Researcher: This site on a CoA-binding domain-containing protein mixes charged and polar loops with small nonpolar side chains on helices. An antibody has to cover both kinds of surface and make up for the water it strips from polar groups. Which side chains suit that job?

The target sequence is: MYGDEAAVRKILTGLGDTWAIVGLSSNQRRAAYGVAEVLQRYGKRVVPVHPKAETVHGEQGYASLADIPFDVDVVDVFVNSDLAGAVADEAVSKGAKAVWFQLDVIDEAAYDRTRAAGLEMVMDRCPAIEIPRLG

The starting antibody Fv is: VH: QVQLQESGPGLVEPSGTLSLTCAVSGGSFDYFSTETWVRQTPGTGLEWIGEIFNNGYINYNPSLKSRVTISVDKSKNQFSLKLSSVIAADTAAYYCARHNLLPPDSDYWGQGTLVTVSS VL: DIQMTQSPSSLSASVGDRVSITCRASQNAYNFRNWYQQKPGKAPKLLINAVRKLQSGVPSRVSGSGSGTDFTLTISSLQSEDFATYYCQQYDDKTVTFGQGTKVEIK

The two are predicted to dock like this:
Amino acid sequence: MYGDEAAVRKILTGLGDTWAIVGLSSNQRRAAYGVAEVLQRYGKRVVPVHPKAETVHGEQGYASLADIPFDVDVVDVFVNSDLAGAVADEAVSKGAKAVWFQLDVIDEAAYDRTRAAGLEMVMDRCPAIEIPRLG
Amino acid sequence: QVQLQESGPGLVEPSGTLSLTCAVSGGSFDYFSTETWVRQTPGTGLEWIGEIFNNGYINYNPSLKSRVTISVDKSKNQFSLKLSSVIAADTAAYYCARHNLLPPDSDYWGQGTLVTVSS
Amino acid sequence: DIQMTQSPSSLSASVGDRVSITCRASQNAYNFRNWYQQKPGKAPKLLINAVRKLQSGVPSRVSGSGSGTDFTLTISSLQSEDFATYYCQQYDDKTVTFGQGTKVEIK
Repeated sequence: MYGDEAAVRKILTGLGDTWAIVGLSSNQRRAAYGVAEVLQRYGKRVVPVHPKAETVHGEQGYASLADIPFDVDVVDVFVNSDLAGAVADEAVSKGAKAVWFQLDVIDEAAYDRTRAAGLEMVMDRCPAIEIPRLG
Repeated sequence: QVQLQESGPGLVEPSGTLSLTCAVSGGSFDYFSTETWVRQTPGTGLEWIGEIFNNGYINYNPSLKSRVTISVDKSKNQFSLKLSSVIAADTAAYYCARHNLLPPDSDYWGQGTLVTVSS
Repeated sequence: DIQMTQSPSSLSASVGDRVSITCRASQNAYNFRNWYQQKPGKAPKLLINAVRKLQSGVPSRVSGSGSGTDFTLTISSLQSEDFATYYCQQYDDKTVTFGQGTKVEIK
């Protein structure tokens, strides 16, 4: 588990509210669908990112991070660990402030290089679990 | 720990309605779980009937969709299956299950209940 | 609708044997594949999620592999507790389907 309680709190409360959710589609069986709704209820702007570019939870989707025509604060990654590192690199290029890898998404090399680029990062964490723990 | 238990009549007349309830104990409905019905015969194996999500969205097996209703009573911590216009081929063991949508992936199954369609 | 075809429908094996069960999907369902084990009189038990992720408590002799339309469950050294019926499952977008099952019997 990478990232301590301070990093989690900073990303959830201190780095802005625009979250690009990579792996978010209209498929309700995927965790990204429910977690995006939790983030919206917490006051975040969710931006769906998925090849299908679907509108999800009332938000216009995009096929890639590069296609988003505005700045994002946090890139939240639901794609599997084999693909997640490339998404983190894209988040750095997009100018994000943080990268968040979801539960069971782990890439230690990507963690190290993302942190070296100056971004906050956590892995193997979920906002739906962490938000209730903020006190 | 979460436990699931099917209940309902074990015998249903042809053209009638099969009606089962799954009682969930050891936990409430989780925002990130689905409630599922599956049935099985010795000859045909496992057949998914459908699922209901915490937000009320439902997916049904297309072959059963015209005859099936799944519902949830969150106040009783129960979910239900109704299958209308039953025929002999609907005779099966019926299982309820809960699947977690967040890793680590896990599921919980009831013990199963046999429902026979016979006059 | 994604149809799942398992082979073989049954096999006989001895303790210590390596066995493999294959599952073919009618179309690509990506990584949305599970393997279940079921013993007589009991509910199915999830063994493998997402093609190759072993569930807690599943011994390392059990493994999953494959991609595209073809997936394989392998038991590298069969033990007495492995004699059961095995089902593959796909759980892509709107439907969930199981294979027909493979009964693994004592030789």

Modeller: Every structure and binding outcome here is predicted, and none is measured. Numbering runs sequentially along each chain and follows no antibody scheme. Antibody residues carry the label heavy or light, and residues without either label belong to the target.

Researcher: The first step is heavy F32T, in CDR-H1. What does the phenylalanine touch, and what happens when it is replaced?

Modeller: It lies against target G34, V35, V38 and A128, a nonpolar helical patch. Computed binding goes down sharply, so the starting design remains the current lead. The mutant cannot be placed reliably, which leaves its contacts unknown. Threonine is probably too small and polar to cover the patch.

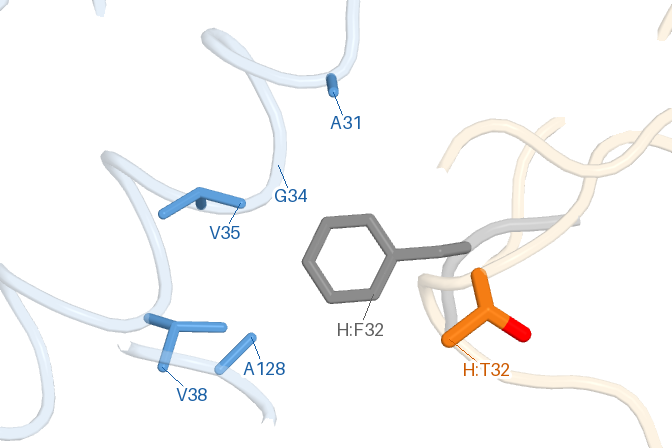
Heavy F32T near target A31, G34, V35, V38 and A128, with the old side chain gray, the new one orange and target residues blue. Here and below, any dashes link polar atoms that lie close in one sampled model; some don't hold up in repeat predictions, and the text doesn't count them.

Researcher: What about heavy F53P, in CDR-H2?

Modeller: This ring rests against target Q28 and R29. The mutation comes out far behind in the prediction and is dropped. Again, no trustworthy bound arrangement emerges. Losing the broad aromatic face is a likely cost, and proline may also distort the loop.

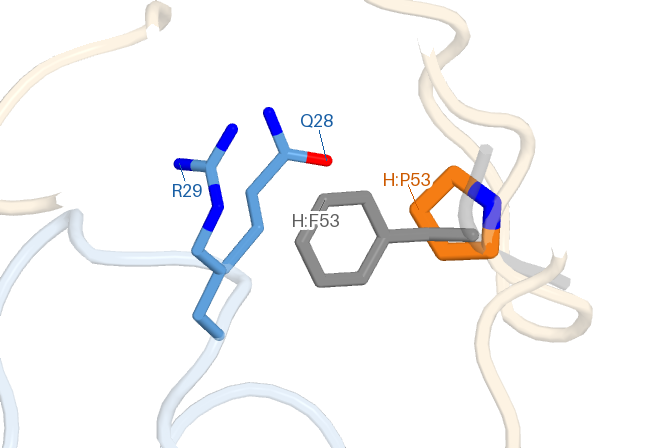
Heavy F53P beside target Q28 and R29.

Researcher: How does light Y91D fare in CDR-L3?

Modeller: The tyrosine leans on target R29 and makes a backbone hydrogen bond with it. The mutation is predicted to strengthen binding, and this design becomes the current lead. Aspartate keeps those contacts, adds backbone hydrogen bonds with N27 and R30, and forms a salt bridge with R30. A compact acid seems to suit this arginine-bearing loop better than a bulky ring does.

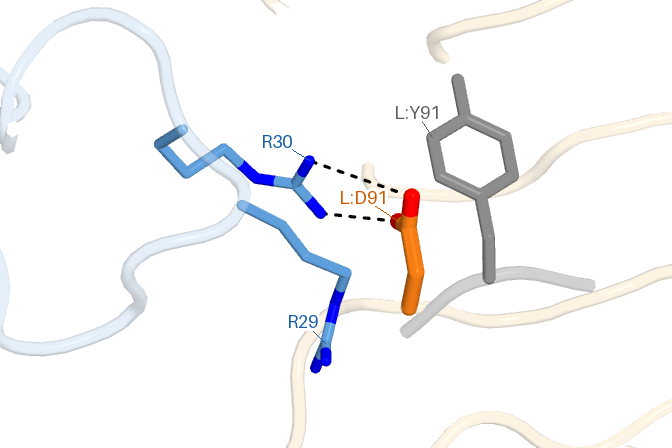
Light Y91D with target R29 and R30.

Researcher: And heavy P104E, in CDR-H3?

Modeller: That proline has no persistent contact with the target. The mutation is computed to be strongly unfavorable and is discarded. Glutamate makes no lasting contact either, so the contacts don't explain the loss. Proline may hold the loop in shape, or the added acid may be repelled by nearby target D104.

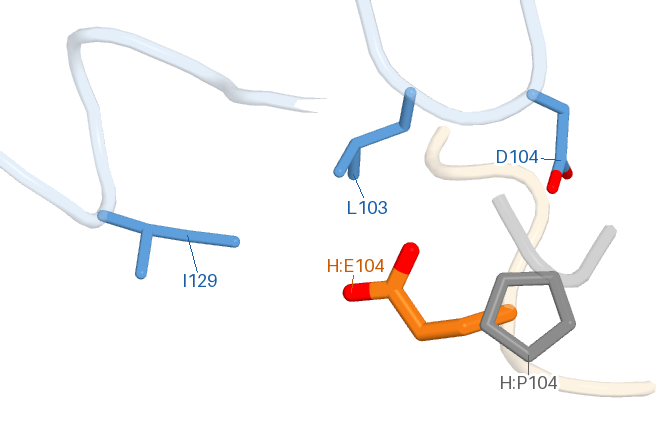
Heavy P104E with target L103, D104 and I129.

Researcher: Light K94D reverses a charge in CDR-L3. What follows?

Modeller: The lysine residue has a backbone hydrogen bond with target R29. Computed binding stays about level, and the current lead stands. The aspartate only grazes R29, perhaps too loosely for its charge to bring a net gain.

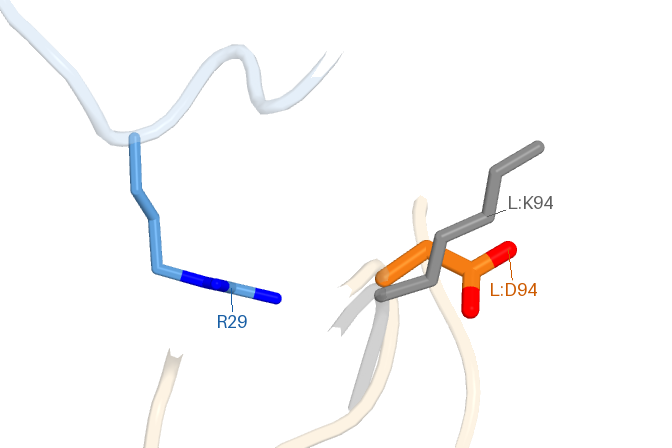
Light K94D beside target R29.

Researcher: What does light D91F do?

Modeller: In the current lead, this aspartate sits against target R29, pairs with the charge of R30, and has backbone hydrogen bonds with both and with N27. Phenylalanine underperforms in silico, so the aspartate stays. The ring retains only the packing against R29. Light D92, light D93 and light K94 also lose their backbone bonds to that loop, although light D93 gains contact with N27. The acid appears to support a hydrogen-bond network that extends to its neighbors.

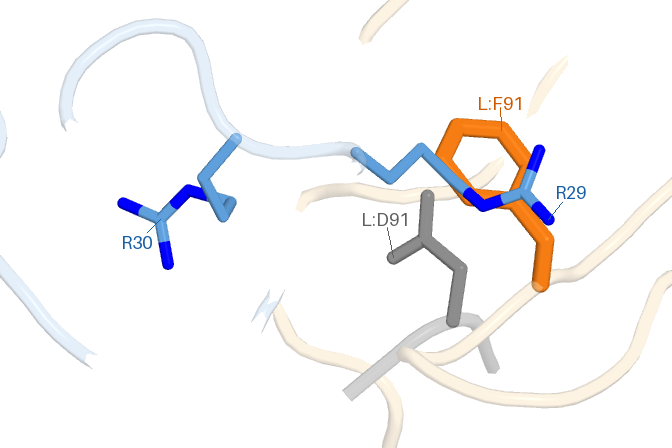
Light D91F with target R29 and R30.

Researcher: In CDR-L2, what comes of light A50T?

Modeller: The alanine has no consistent target partner at this stage. The prediction is essentially a tie, and alanine is retained. Threonine just brushes target N80, which is probably too little contact to matter.

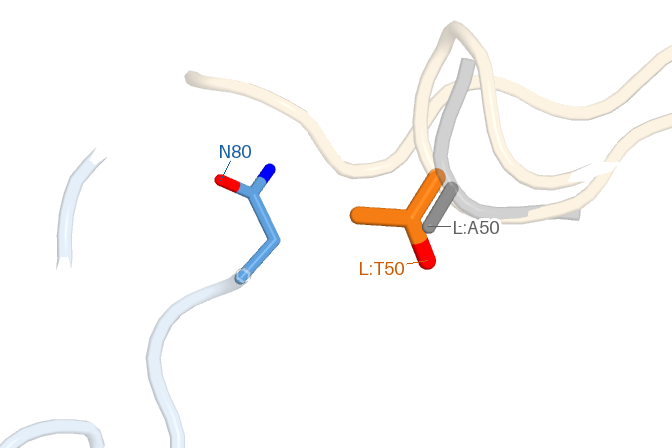
Light A50T near target N80.

Researcher: Heavy F32W puts a larger ring in CDR-H1. How does it compare?

Modeller: The phenylalanine covers target G34, V35, V38 and A128. Tryptophan performs about equally in silico and is not adopted. It covers the same residues, while light D91 loses its packing against R29. Taken with the threonine result, this suggests that the patch needs a large nonpolar side chain but offers nothing for further bulk.

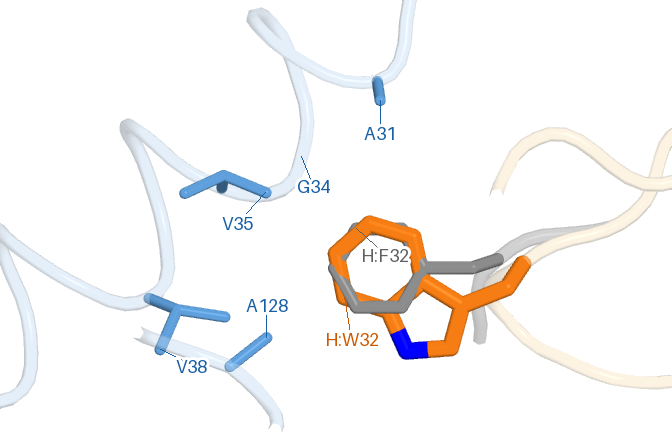
Heavy F32W with target A31, G34, V35, V38 and A128.

Researcher: What happens when light D93N turns an acid into an amide?

Modeller: The aspartate has a backbone hydrogen bond with target R29. The mutation is computed to be roughly neutral, leaving the current lead in place. Asparagine keeps that bond. Elsewhere, light Y30 gains contact with target K52, and light F32 with N27 and H50, while backbone bonds disappear between light D91 and R30, light D92 and N27, and light K94 and R29. These gains and losses may cancel.

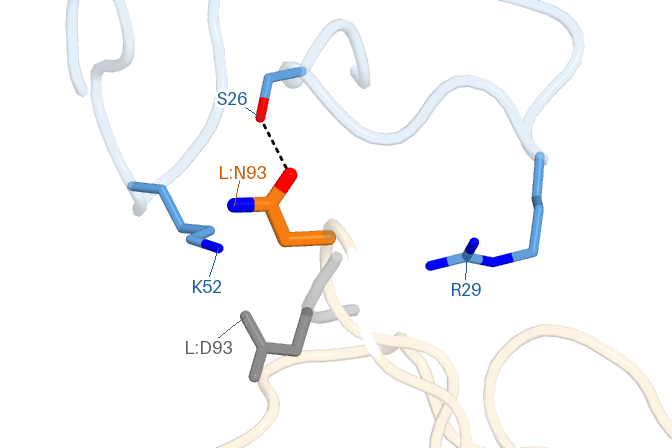
Light D93N near target S26, R29 and K52, with the old binder laid onto the new pose.

Researcher: What is the prediction for heavy Y31R, in CDR-H1?

Modeller: The tyrosine lies over target G34 and hydrogen-bonds to E37. Computed binding goes up, and the mutation joins light Y91D in the current lead. Arginine contacts G34 and V38 and forms a salt bridge with E37. It also comes close to the positive charge of R41, but the ion pair and the packing of its long side chain presumably outweigh that repulsion.

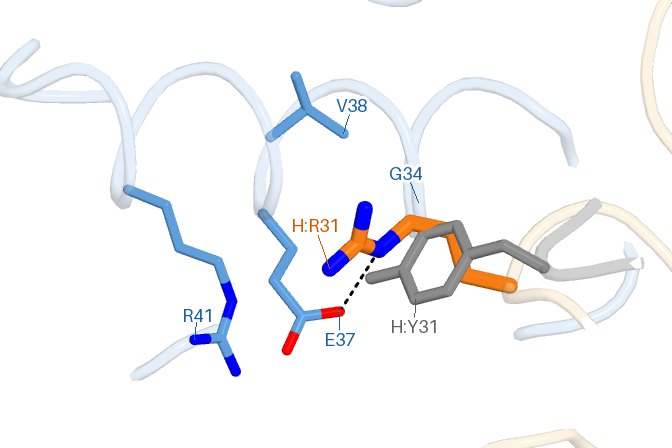
Heavy Y31R with target G34, E37, V38 and R41.

Researcher: And light N31D, in CDR-L1?

Modeller: The asparagine makes only glancing contact with target N80. Neither design comes out clearly ahead in the prediction, so asparagine stays. Aspartate settles against N80 and hydrogen-bonds to it. That bond may only repay the cost of drawing a charged group out of water.

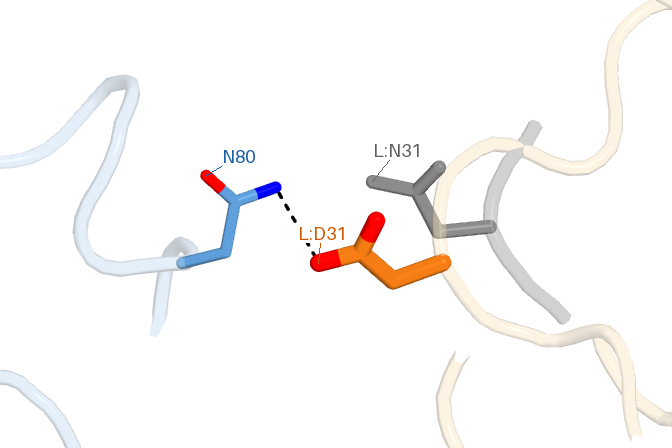
Light N31D beside target N80.

Researcher: How about heavy F53K?

Modeller: The phenylalanine spans target Q28 and R29. Lysine is predicted to weaken binding and is not kept. It contacts Q28 but loses R29. New contacts from heavy E51 to R29, heavy L101 to A31 and light Y30 to P51 do not make up the difference. A flat ring probably lies well against arginine, whereas lysine brings flexibility and a like charge.

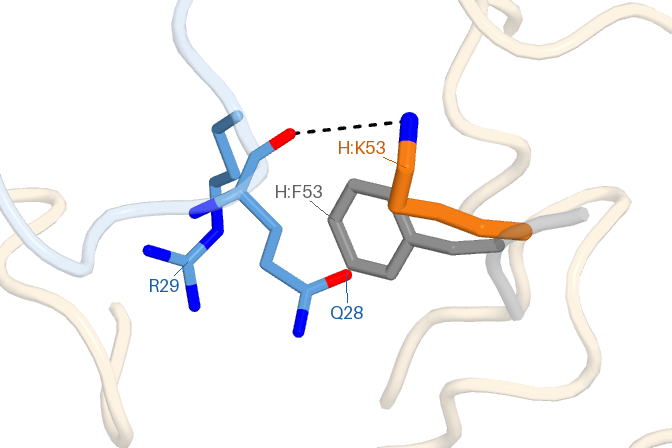
Heavy F53K with target Q28 and R29.

Researcher: Light F32D exchanges a ring for an acid in CDR-L1. What is the result?

Modeller: The ring rests on target R30. The mutant outperforms the current lead in silico and takes its place. Aspartate still lies against R30, now with a salt bridge, and hydrogen-bonds to N27. Heavy E51 gains packing with R29, and light Y30 with P51 and K52, although the backbone bonds from light D91 to R30 and light D92 to N27 are lost. The likely benefit is a charged partner for R30, where the ring could form no ion pair.

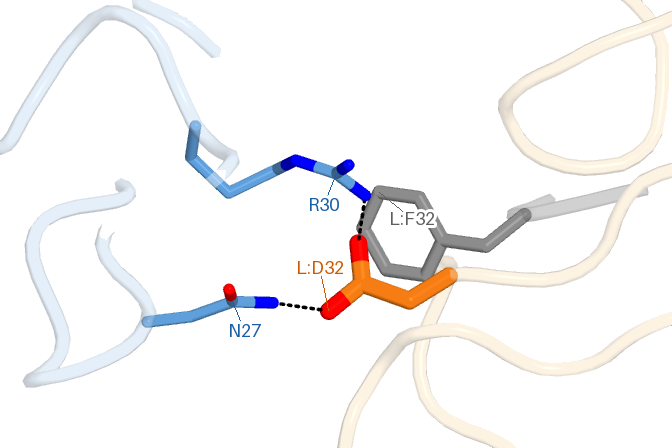
Light F32D beside target N27 and R30.

Researcher: What does light N31D do on this new background?

Modeller: Here the asparagine skims target N80 and L83. Predicted binding is about unchanged, and the mutation is left out. Aspartate makes the same faint contacts, which suggests a rim position with little preference between amide and acid.

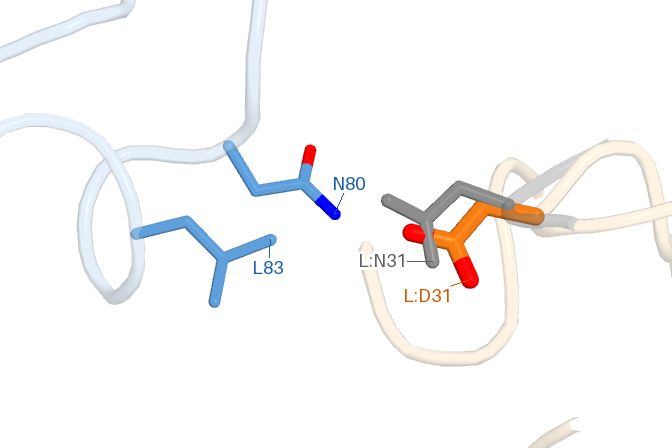
Light N31D near target N80 and L83.

Researcher: And heavy F53Q, with its uncharged polar side chain?

Modeller: The phenylalanine still lies across target Q28 and R29. Glutamine comes out behind in the prediction, so the ring stays. The new side chain contacts only Q28. Heavy L101 picks up A31, while light K53 loses packing against target D104. Since neutral glutamine loses R29 just as lysine does, the missing aromatic surface is a better shared explanation than charge, and it fits the proline result too.

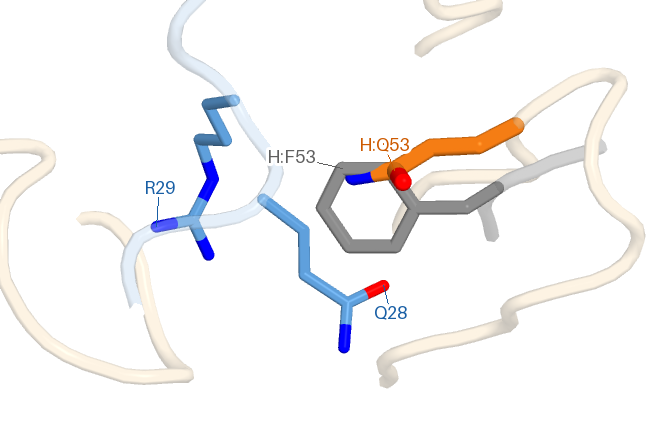
Heavy F53Q beside target Q28 and R29.

Researcher: What about light R52S, in CDR-L2?

Modeller: The arginine forms a salt bridge with target D82. Computed binding hardly moves, and the current lead is retained. Serine gives up the bridge and only just reaches N80. The ion pair may be exposed to water and so contribute little.

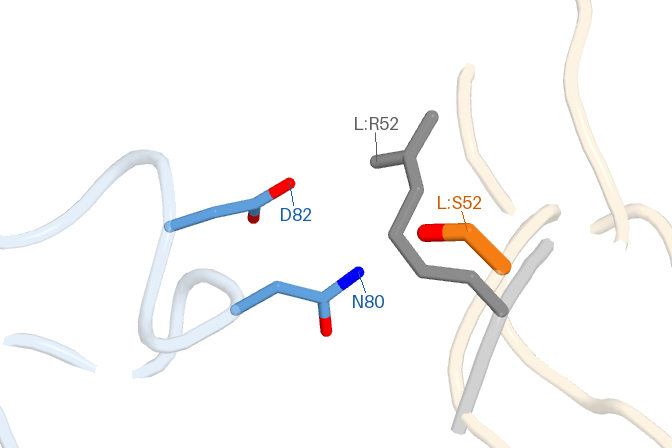
Light R52S with target N80 and D82.

Researcher: How does light D92Y turn out in CDR-L3?

Modeller: The aspartate is salt-bridged to target K52. Tyrosine runs about even in silico and is not carried forward. Its ring lies along K52, so packing plausibly substitutes for the lost charge pair.

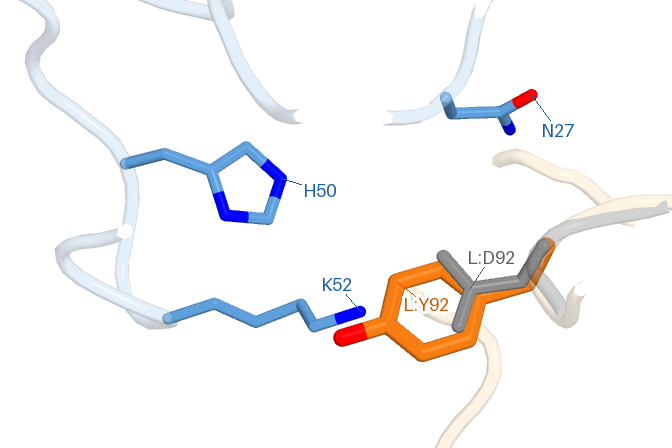
Light D92Y near target N27, H50 and K52.

Researcher: Which design is best overall?

Modeller: It is light Y91D + heavy Y31R + light F32D, which comes out far ahead of the start in the prediction and has a confidently modelled interface.

Its sequence is: VH: QVQLQESGPGLVEPSGTLSLTCAVSGGSFDRFSTETWVRQTPGTGLEWIGEIFNNGYINYNPSLKSRVTISVDKSKNQFSLKLSSVIAADTAAYYCARHNLLPPDSDYWGQGTLVTVSS VL: DIQMTQSPSSLSASVGDRVSITCRASQNAYNDRNWYQQKPGKAPKLLINAVRKLQSGVPSRVSGSGSGTDFTLTISSLQSEDFATYYCQQDDDKTVTFGQGTKVEIK

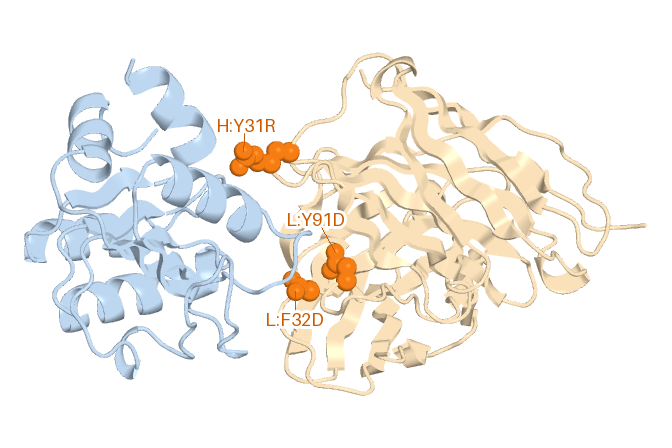
The whole final complex, with the target pale blue, the binder pale orange and the side chains that differ from the start as orange spheres.

Researcher: So what does this target want from a binder?

Modeller: The predictions favor short acids at light 91 and light 32, where they pair with target R30 and hydrogen-bond to the loop running from N27 to R30. They also favor arginine at heavy 31, opposite E37. Placement seems to matter more than overall charge, since acids at light 31 and light 94 bring no computed gain.

Aromatic rings are favored at heavy 32, where phenylalanine or tryptophan covers the patch around V35 and A128, and at heavy 53, where phenylalanine spans Q28 and R29. In the model, heavy E51, heavy N55, heavy Y57 and heavy L101 also surround Q28 and R29, while heavy P103 and light K53 meet target D104, though no step tests those positions. The side chains at light 50, light 52, light 92 and light 93 tolerate the replacements tried.

The predictions argue against a small polar residue at heavy 32, against proline, lysine or glutamine at heavy 53, and against returning a ring to light 91. They also favor keeping proline over glutamate at heavy 104, even though it makes no lasting contact with the target.